Mutating a nanobody against the pyocin activator protein PrtN

The target was the pyocin activator protein PrtN from Gammaproteobacteria, possibly a single domain of it: MNTAFLLMAQFNKAIVPLDEICKTYFGLESRTAQNYAKAGRLPVAAFRTGSSNKAPWLVNITDLAEYLDKQRDAAKQDQINVA

The starting nanobody, numbered sequentially along its chain, was: QVQLVESGGGLVQAGGSLRLSCAVSGRTDSIDVAGWFRQAPGKEREFVAGIEWSDGTTYVADSAKGRFTISRDNAKNSVYLQMDSLKPEDTALYYCAAMALSEDPSAYYDVYEFYWGQGTQVTVSS

Modelled complex:
């Protein structure tokens, strides 16, 4: 399954605000996710465009897809190890 | 820019077959993945099948596995959905879709774009 293809179909854009995805994919409320982005603690690169410290944090959908694939693959290996 | 034009939809009896075609034009060398989605009345659009442009790896949704086959023809820049053993629940508007790499030189990193066709109706009568 191509995760990037499916996510792109869902969001209909390649770059999404961190606030739209942080709860679903990172389990973080928006304020916490923004603090993590600032500190470089998110599992996926987040960035802002321009010079404003009020600009929204953004995430590339394909980077999110790669992270999700890694998490799924790790979970599959844990299932095999338990069996 | 990438343009997608679907064809091959129509009315077919249950158990029958149809082959959908998606003609792809424009910057076809930038395509990474193409595929098919469908939307039945009152339901959300759902994935049907996809194909990797570079190596031809295919993906098929569980609801269509064993009945639908996705393929492509590099010379014609076309993507096909062969639908066999059709059921009334396959009735939907079928959309071709493609994910392609943007060629915006001002981008800080690789940016992908997503394109939809207009859709072709498939109706399966019982």
């Amino acid at each position: 399954m191509n995760t990037a293809f499916l996510l792109m179909a869902q969001f209909n854009k390649a770059i999404v605000p961190l606030d739209e995805i942080c709860k679903t994919y990172f389990g973080l409320e928006s304020r916490t996710a923004q603090n993590y982005a600032k500190a470089g603690r998110l599992p996926v690169a987040a960035f802002r465009t321009g010079s404003s410290n009020k600009a929204p944090w953004l995430v590339n959908i394909t980077d999110l897809a790669e992270y999700l694939d890694k998490q799924r693959d790790a979970a599959k290996q844990d299932q095999i190890n338990v069996a | 820019q990438v343009q997608l034009v679907e064809s091959g939809g129509g009315l077919v009896q249950a158990g029958g077959s149809l082959r959908l075609s998606c003609a792809v034009s424009g910057r076809t060398d930038s395509i990474d993945v193409a595929g098919w989605f469908r939307q039945a009345p009152g339901k959300e659009r759902e994935f049907v099948a996809g194909i990797e442009w570079s190596d031809g790896t295919t993906y098929v949704a569980d609801s269509a596995k064993g009945r639908f086959t996705i393929s492509r023809d590099n010379a014609k820049n076309s993507v096909y959905l062969q639908m066999d053993s059709l059921k009334p629940e396959d009735t939907a508007l079928y959309y071709c879709a493609a994910m392609a790499l943007s060629e915006d030189p001002s981008a800080y990193y690789d940016v992908y774009e997503f394109y939809w066709g207009q859709g072709t109706q498939v109706t399966v009568s019982s």

All the structures and binding changes here were predicted by computer, and none was measured in the lab.

1. With threonine in place of the binder's Val33, arginine in place of Tyr59, proline in place of Ala98 and proline in place of Val111, the predicted interaction was greatly weakened. Val33 in CDR1 had rested against target Phe5, and Tyr59 in CDR2 against target Met1 and Asn2. The candidate could not be placed reliably, so we can only infer that the prolines may have distorted CDR3.

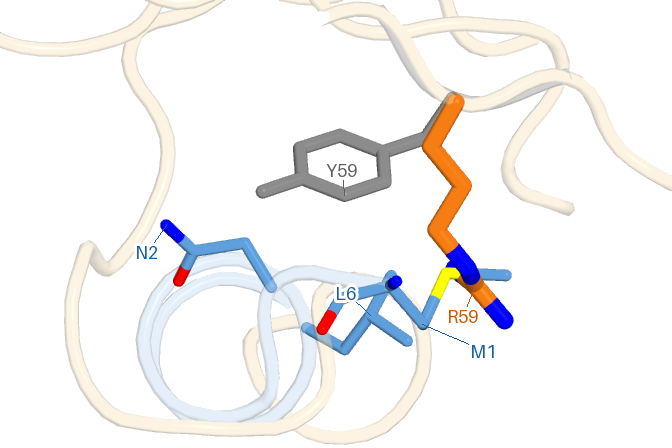
Arginine in place of Tyr59, overlaid on the earlier pose near target Met1, Asn2 and Leu6, with the old side chain gray, the new one orange and target residues blue. In every panel, a dashed line is a polar contact in that particular model; the text follows the consensus of the predictions, so the two can differ.

2. Given leucine in place of Val33, tyrosine in place of Met99 and tyrosine in place of Phe114, the binder was predicted to form its complex far less readily. Met99 and Phe114, both in CDR3, had together covered target Ala4, Phe5, Met8 and Ala9, a nonpolar helix face. No dependable pose emerged, perhaps because that face suited neither the added bulk nor the hydroxyls.

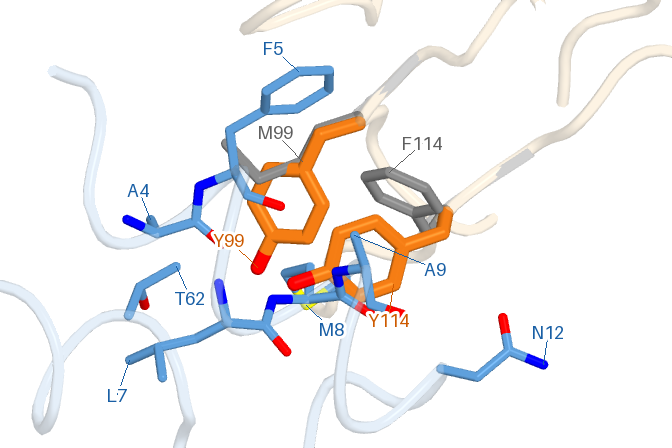
Tyrosines in place of Met99 and Phe114, overlaid on the earlier pose near target Ala4, Phe5, Met8 and Ala9.

3. Following mutation to proline in place of Tyr59, leucine in place of Tyr109 and glycine in place of Tyr112, the binder was expected to bind more weakly. In CDR3, Tyr109 had lain against target Ile15 and Phe47, and Tyr112 against target Thr62. Removing these rings together may have cost too much contact surface, though the new pose was uncertain.

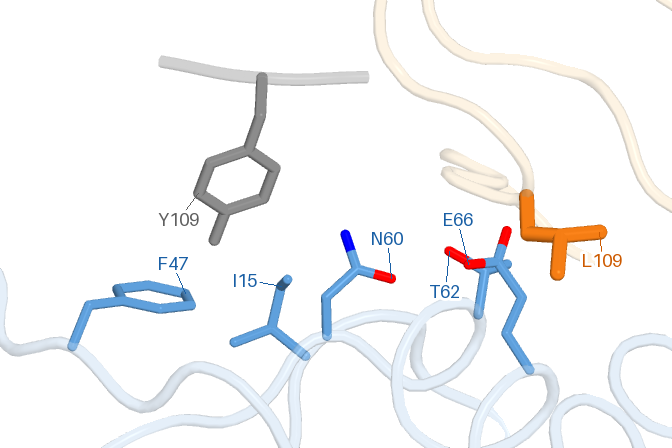
Leucine in place of Tyr109, overlaid on the earlier pose near target Ile15, Phe47 and Asn60.

4. The candidate with threonine in place of Val33, glycine in place of Glu103 and leucine in place of Phe114 was predicted to engage the target about as strongly as the working design, still the starting sequence. Thr33 kept the contact with target Phe5 and, like the binder's Asp32, gained a hydrogen bond to target Asn2. Leu114 covered the same residues as the phenylalanine, suggesting that a ring was dispensable there. Position 103 made no lasting contact either way, and the mutations were not kept.

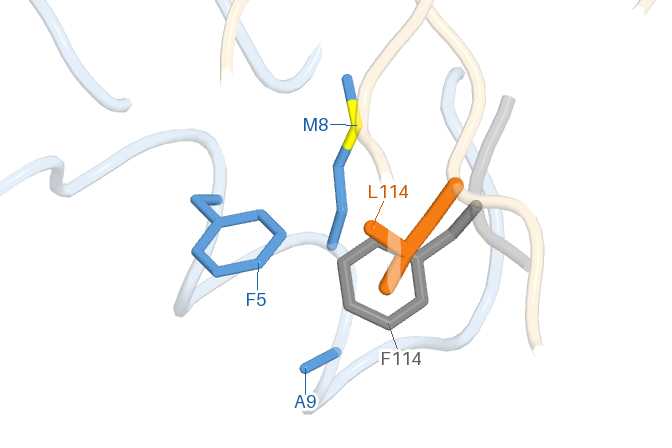
Leucine in place of Phe114, beside target Phe5, Met8 and Ala9.

5. With isoleucine in place of Met99, leucine in place of Asp110 and threonine in place of Phe114, predicted affinity came out far behind. Asp110 had made a backbone hydrogen bond to Asn60, on a target strand. The complex was too uncertain to read, but isoleucine and threonine branch close to the backbone and may have lacked the reach to cover target Phe5 and Met8.

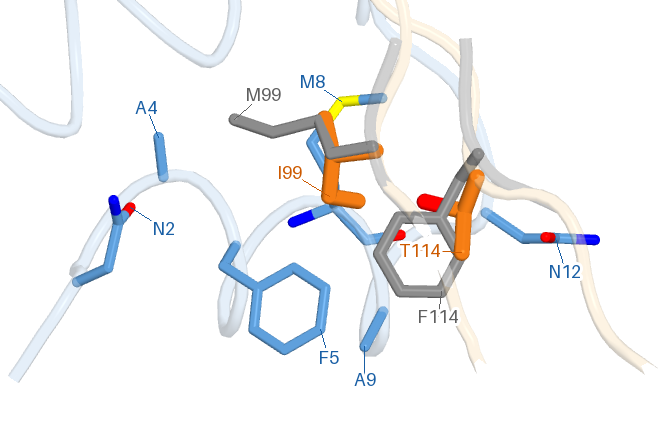
Isoleucine in place of Met99 and threonine in place of Phe114, overlaid on the earlier pose near target Phe5 and Met8.

6. With isoleucine in place of Val33, isoleucine in place of Val111, valine in place of Tyr112 and methionine in place of Phe114, the predicted interaction was strengthened. Ile33 reached target Asn2 as well as Phe5. Val111 had only grazed target Ala14, whereas Ile111 settled against target Ile15. Val112 added target Met8 to its contact with Thr62, and Met114 kept the phenylalanine's partners. A closer nonpolar fit was the likely reason, though no mutation could be credited alone. This became the working design.

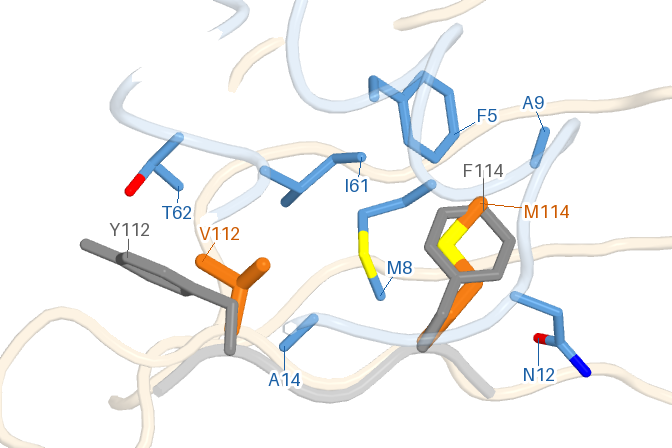
Methionine in place of Phe114 and valine in place of Tyr112, beside target Phe5, Met8, Ala9 and Thr62.

7. Given threonine in place of Ile33, glycine in place of Tyr109 and lysine in place of Asp110, the complex was predicted to form more readily. Thr33 kept the isoleucine's contacts and added a hydrogen bond to target Asn2. Tyr109 had already lost steady contact, and Asp110 only brushed the target. Now Lys110 made backbone hydrogen bonds to target Asn60 and Thr62, while the binder's Tyr108 lay against target Phe47 and Thr49 and made a backbone bond to Asn60. Glycine's flexibility may have let the loop resettle. Although the binder's own Phe47 lost contact with target Phe5, all three mutations were carried forward.

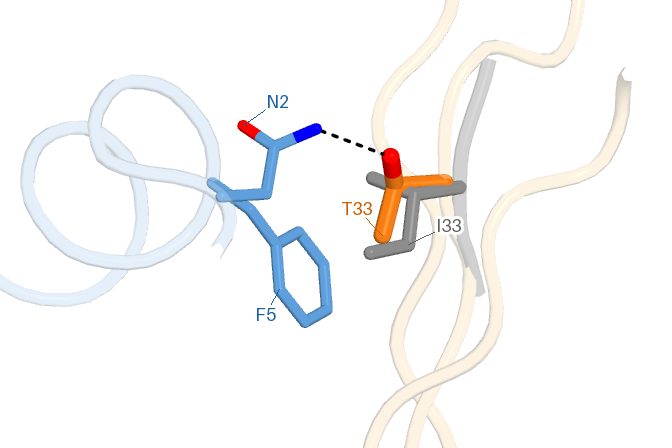
Threonine in place of Ile33, beside target Asn2 and Phe5.

8. Following mutation to tyrosine in place of Met99, threonine in place of Gly109 and tryptophan in place of Val112, predicted binding was much weaker. Met99 and Val112 had both touched target Met8, and large rings may have crowded it. Threonine could also have stiffened the loop. Without a trustworthy pose, we could not separate these explanations.

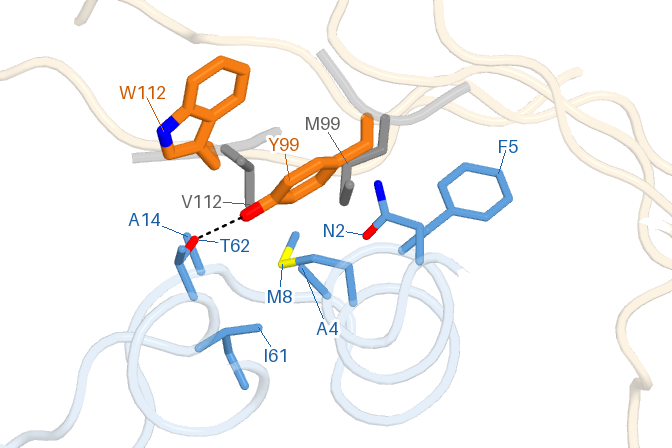
Tyrosine in place of Met99 and tryptophan in place of Val112, near target Phe5, Met8 and Thr62.

9. The candidate with glutamate in place of Ala34, leucine in place of Ala97 and tryptophan in place of Glu113 was predicted to engage the target far less strongly than the working design. Ala97 had sat against target Phe5, with Ala34 at that ring's edge and Glu113 skimming target Met8. No clear pose was found, and there was probably little room near the ring for bulk or charge.

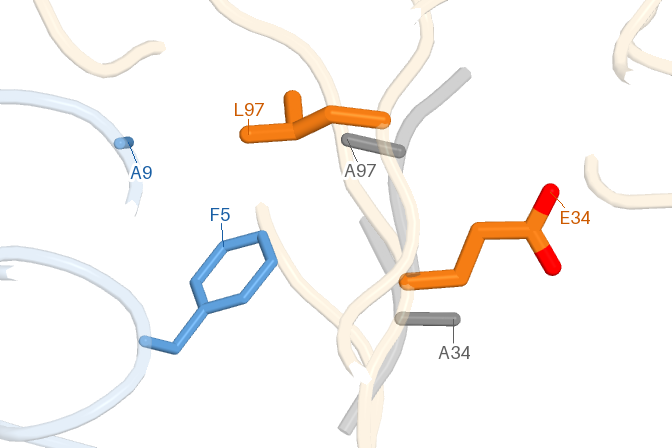
Leucine in place of Ala97 and glutamate in place of Ala34, near target Phe5 and Ala9.

10. With aspartate in place of Lys110, tyrosine in place of Val112 and leucine in place of Met114, predicted affinity came out behind. Leu114 kept the methionine's contacts, but position 110 traded its backbone bonds for a contact with target Ile15, which Ile111 lost. Tyr112 no longer reached target Thr62, and Thr33 fitted less closely against target Asn2. New hydrogen bonds, from Gly109 to target Asn60 and from Trp116 to target Asn12, apparently did not compensate.

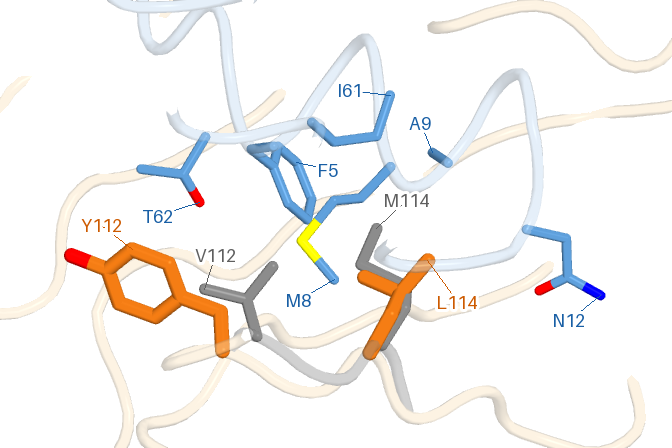
Leucine in place of Met114 and tyrosine in place of Val112, near target Phe5, Met8, Ala9 and Thr62.

11. With threonine in place of Asp32, tyrosine in place of Ala98 and glutamine in place of Met99, the predicted interaction was sharply weakened. Asp32 had hydrogen-bonded to target Asn2, and Ala98 had just touched target Phe5. Glutamine is about as long as methionine, but its polar tip may have suited the nonpolar helix face poorly. The pose was too doubtful to confirm this.

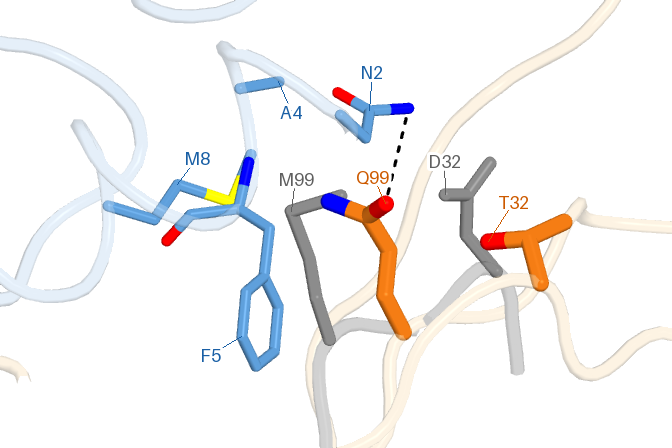
Glutamine in place of Met99 and threonine in place of Asp32, near target Asn2, Ala4, Phe5 and Met8.

12. Given lysine in place of Ala34, leucine in place of Gly35 and isoleucine in place of Tyr108, the complex was predicted to form far less readily. The first two mutations put long side chains into CDR1 at the margin of target Phe5, and the third removed the ring that had met target Phe47 and Thr49. Either change could have mattered, since the binder found no reliable placement.

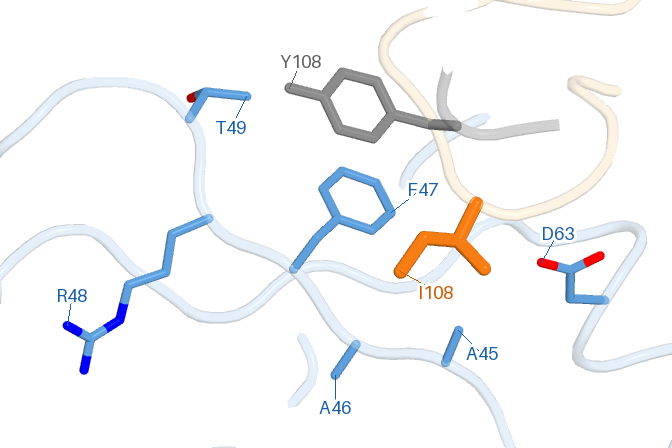
Isoleucine in place of Tyr108, overlaid on the earlier pose near target Phe47 and Thr49.

13. Following mutation to serine in place of Thr33, phenylalanine in place of Tyr108 and arginine in place of Lys110, the binder was expected to bind much more weakly. Ser33 kept its hydrogen bond to target Asn2 but fitted less closely. Phe108 and Arg110 only brushed the target and lost their backbone bonds, while Ile111 left target Ile15 and Val112 left target Thr62. These conservative mutations seemed to loosen that whole stretch of CDR3.

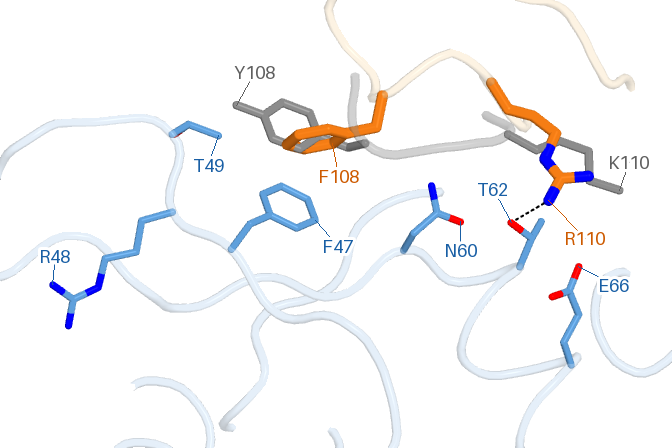
Phenylalanine in place of Tyr108 and arginine in place of Lys110, near target Phe47, Thr49, Asn60 and Thr62.

14. The candidate with leucine in place of Glu52, lysine in place of Tyr59 and isoleucine in place of Val112 was predicted to engage the target far less strongly than the working design. In CDR2, Glu52 had grazed target Asn2 and Tyr59 had rested on target Met1. Lysine may have been unwelcome at the target's amino terminus, or isoleucine too large beside target Met8 and Thr62, but no firm pose showed which.

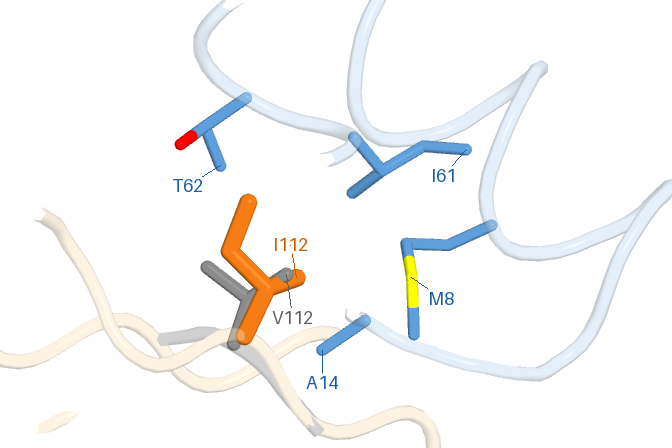
Isoleucine in place of Val112, overlaid on the earlier pose near target Met8 and Thr62.

15. With serine in place of Asp32, serine in place of Thr33 and arginine in place of Gly109, predicted affinity came out far behind. Neither serine held a hydrogen bond to target Asn2, and Tyr108 lost its hold on target Phe47, Thr49 and Asn60. Lys110 gained a salt bridge to target Glu66 and Val112 met target Ala14, but these apparently could not offset losses in both loops.

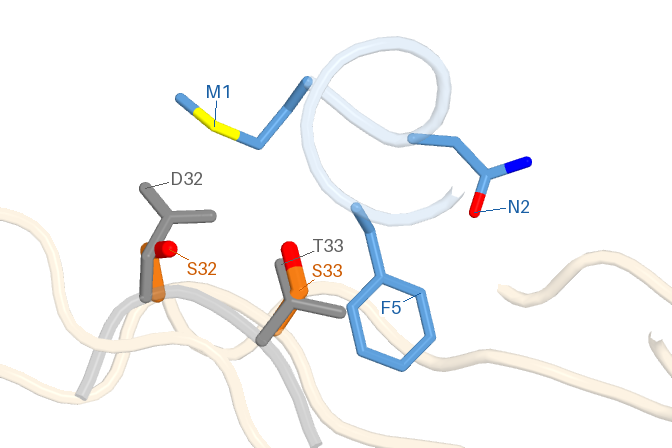
Serines in place of Thr33 and Asp32, near target Met1, Asn2 and Phe5.

16. With asparagine in place of Asp32, asparagine in place of Thr33 and leucine in place of Val112, the predicted interaction was weakened. Asn32 kept its hydrogen bond to target Asn2 and Asn33 did not, although Glu52 gained one and Tyr59 also reached that residue. Leu112 only skimmed target Met8, Ala14 and Thr62, and Tyr108 again came away. The longer side chain at 112 may have displaced the loop.

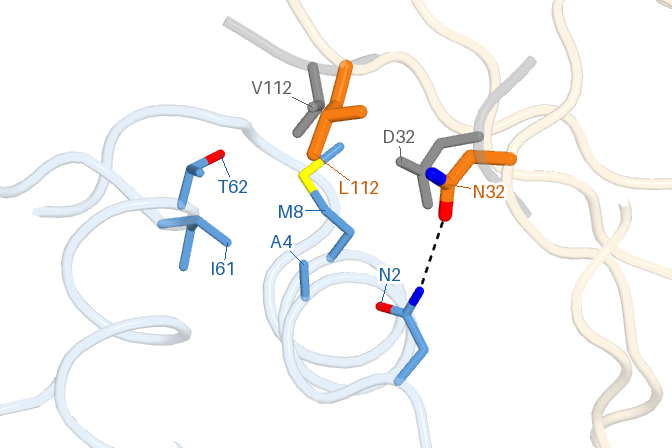
Leucine in place of Val112 and asparagine in place of Asp32, near target Asn2, Met8 and Thr62.

17. Given serine in place of Asp29, leucine in place of Tyr59 and proline in place of Ala107, the complex was predicted to form more readily. Leu59 lay against target Asn2 instead of Met1. Asp32 and Thr33 moved their hydrogen bonds from target Asn2 to the backbone of Met1, so the smaller leucine may have let the target's terminus reposition. Positions 29 and 107 made no steady contact, though proline could have steadied the loop beside Tyr108. This became the working design.

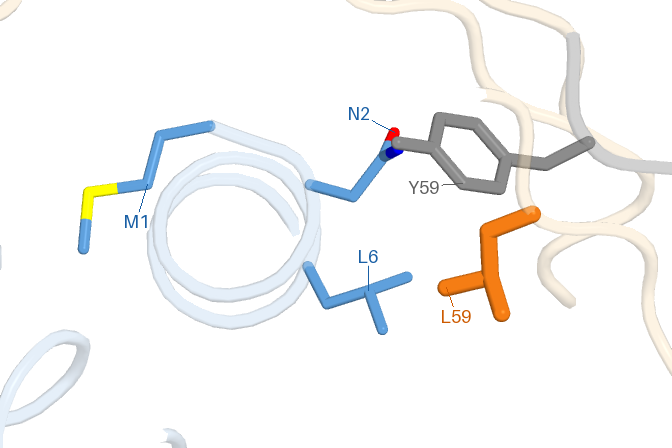
Leucine in place of Tyr59, near target Met1, Asn2 and Leu6.

18. Following mutation to leucine in place of Thr57, histidine in place of Leu59, methionine in place of Ala97 and arginine in place of Met114, predicted binding was much weaker. Thr57, through a backbone hydrogen bond, and Leu59 had both held target Asn2. No credible pose remained, but methionine plausibly crowded target Phe5, and arginine brought charge to the nonpolar helix face.

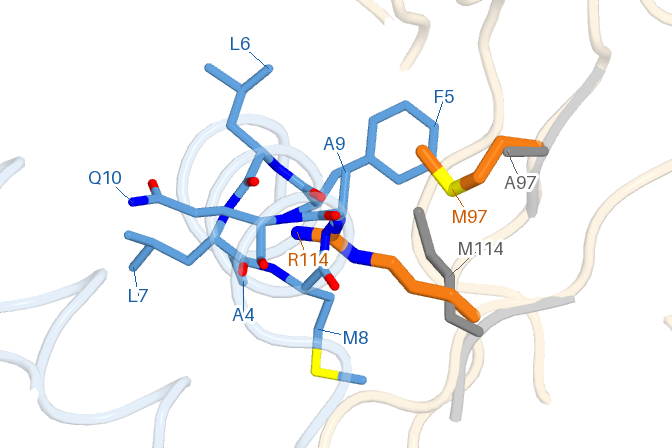
Arginine in place of Met114 and methionine in place of Ala97, overlaid on the earlier pose near target Phe5, Met8 and Ala9.

19. The candidate with alanine in place of Glu103 and valine in place of Asp104 was predicted to engage the target more strongly than the working design. Both mutations removed negative charge from CDR3, and both were kept. Neither position touched the target steadily before or after, so the contacts did not explain the gain.

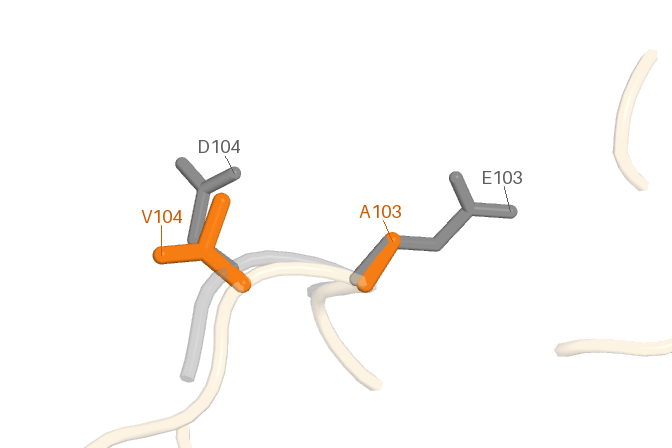
Alanine in place of Glu103 and valine in place of Asp104, with no target residue close enough to draw.

Candidate 19 was the best overall, and carried forward the changes from candidates 6, 7 and 17. It was predicted to bind far better than the starting nanobody, though its modelled interface was only moderately confident.

Its sequence was: QVQLVESGGGLVQAGGSLRLSCAVSGRTSSIDTAGWFRQAPGKEREFVAGIEWSDGTTLVADSAKGRFTISRDNAKNSVYLQMDSLKPEDTALYYCAAMALSAVPSPYGKIVEMYWGQGTQVTVSS

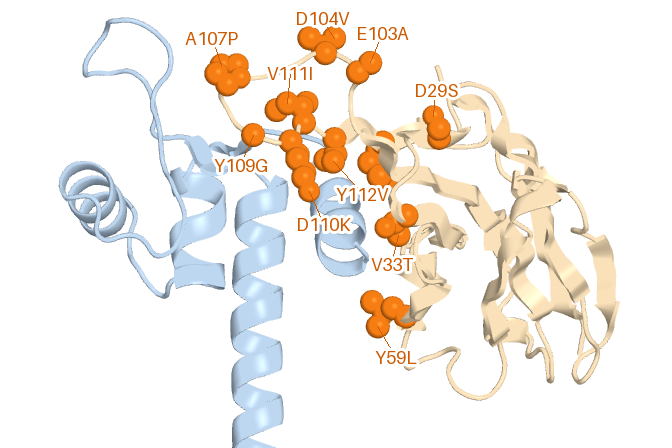
The final complex, with the target pale blue, the binder pale orange and side chains that differ from the start as orange spheres.

So what did this target want from a binder? Because mutations came in groups, the preferences at single positions remained inferences. The predictions favored a nonpolar cover over the target helix bearing Phe5, Met8 and Ala9. The binder supplied it with flexible methionines at 99 and 114, a small alanine at 97, and framework Phe37, Phe47 and Trp116. At the target's Met1 and Asn2, they favored hydrogen bonds from the binder's Asp32, Thr33, Glu52 and Thr57, with a nonpolar leucine at 59 alongside.

Further along CDR3, the predictions favored tyrosine at 108 against target Phe47 and Thr49, glycine at 109, and lysine at 110, with backbone bonds tying this stretch to target Asn60 and Thr62. They also favored isoleucine at 111 against target Ile15 and a compact valine at 112 against target Met8 and Thr62. They disfavored bulk or charge at binder positions 34, 35, 97 and 98, polar side chains at 114, and every tested replacement of Met99. Once Tyr108 had settled against the target, every candidate that replaced or dislodged it was predicted to bind more weakly.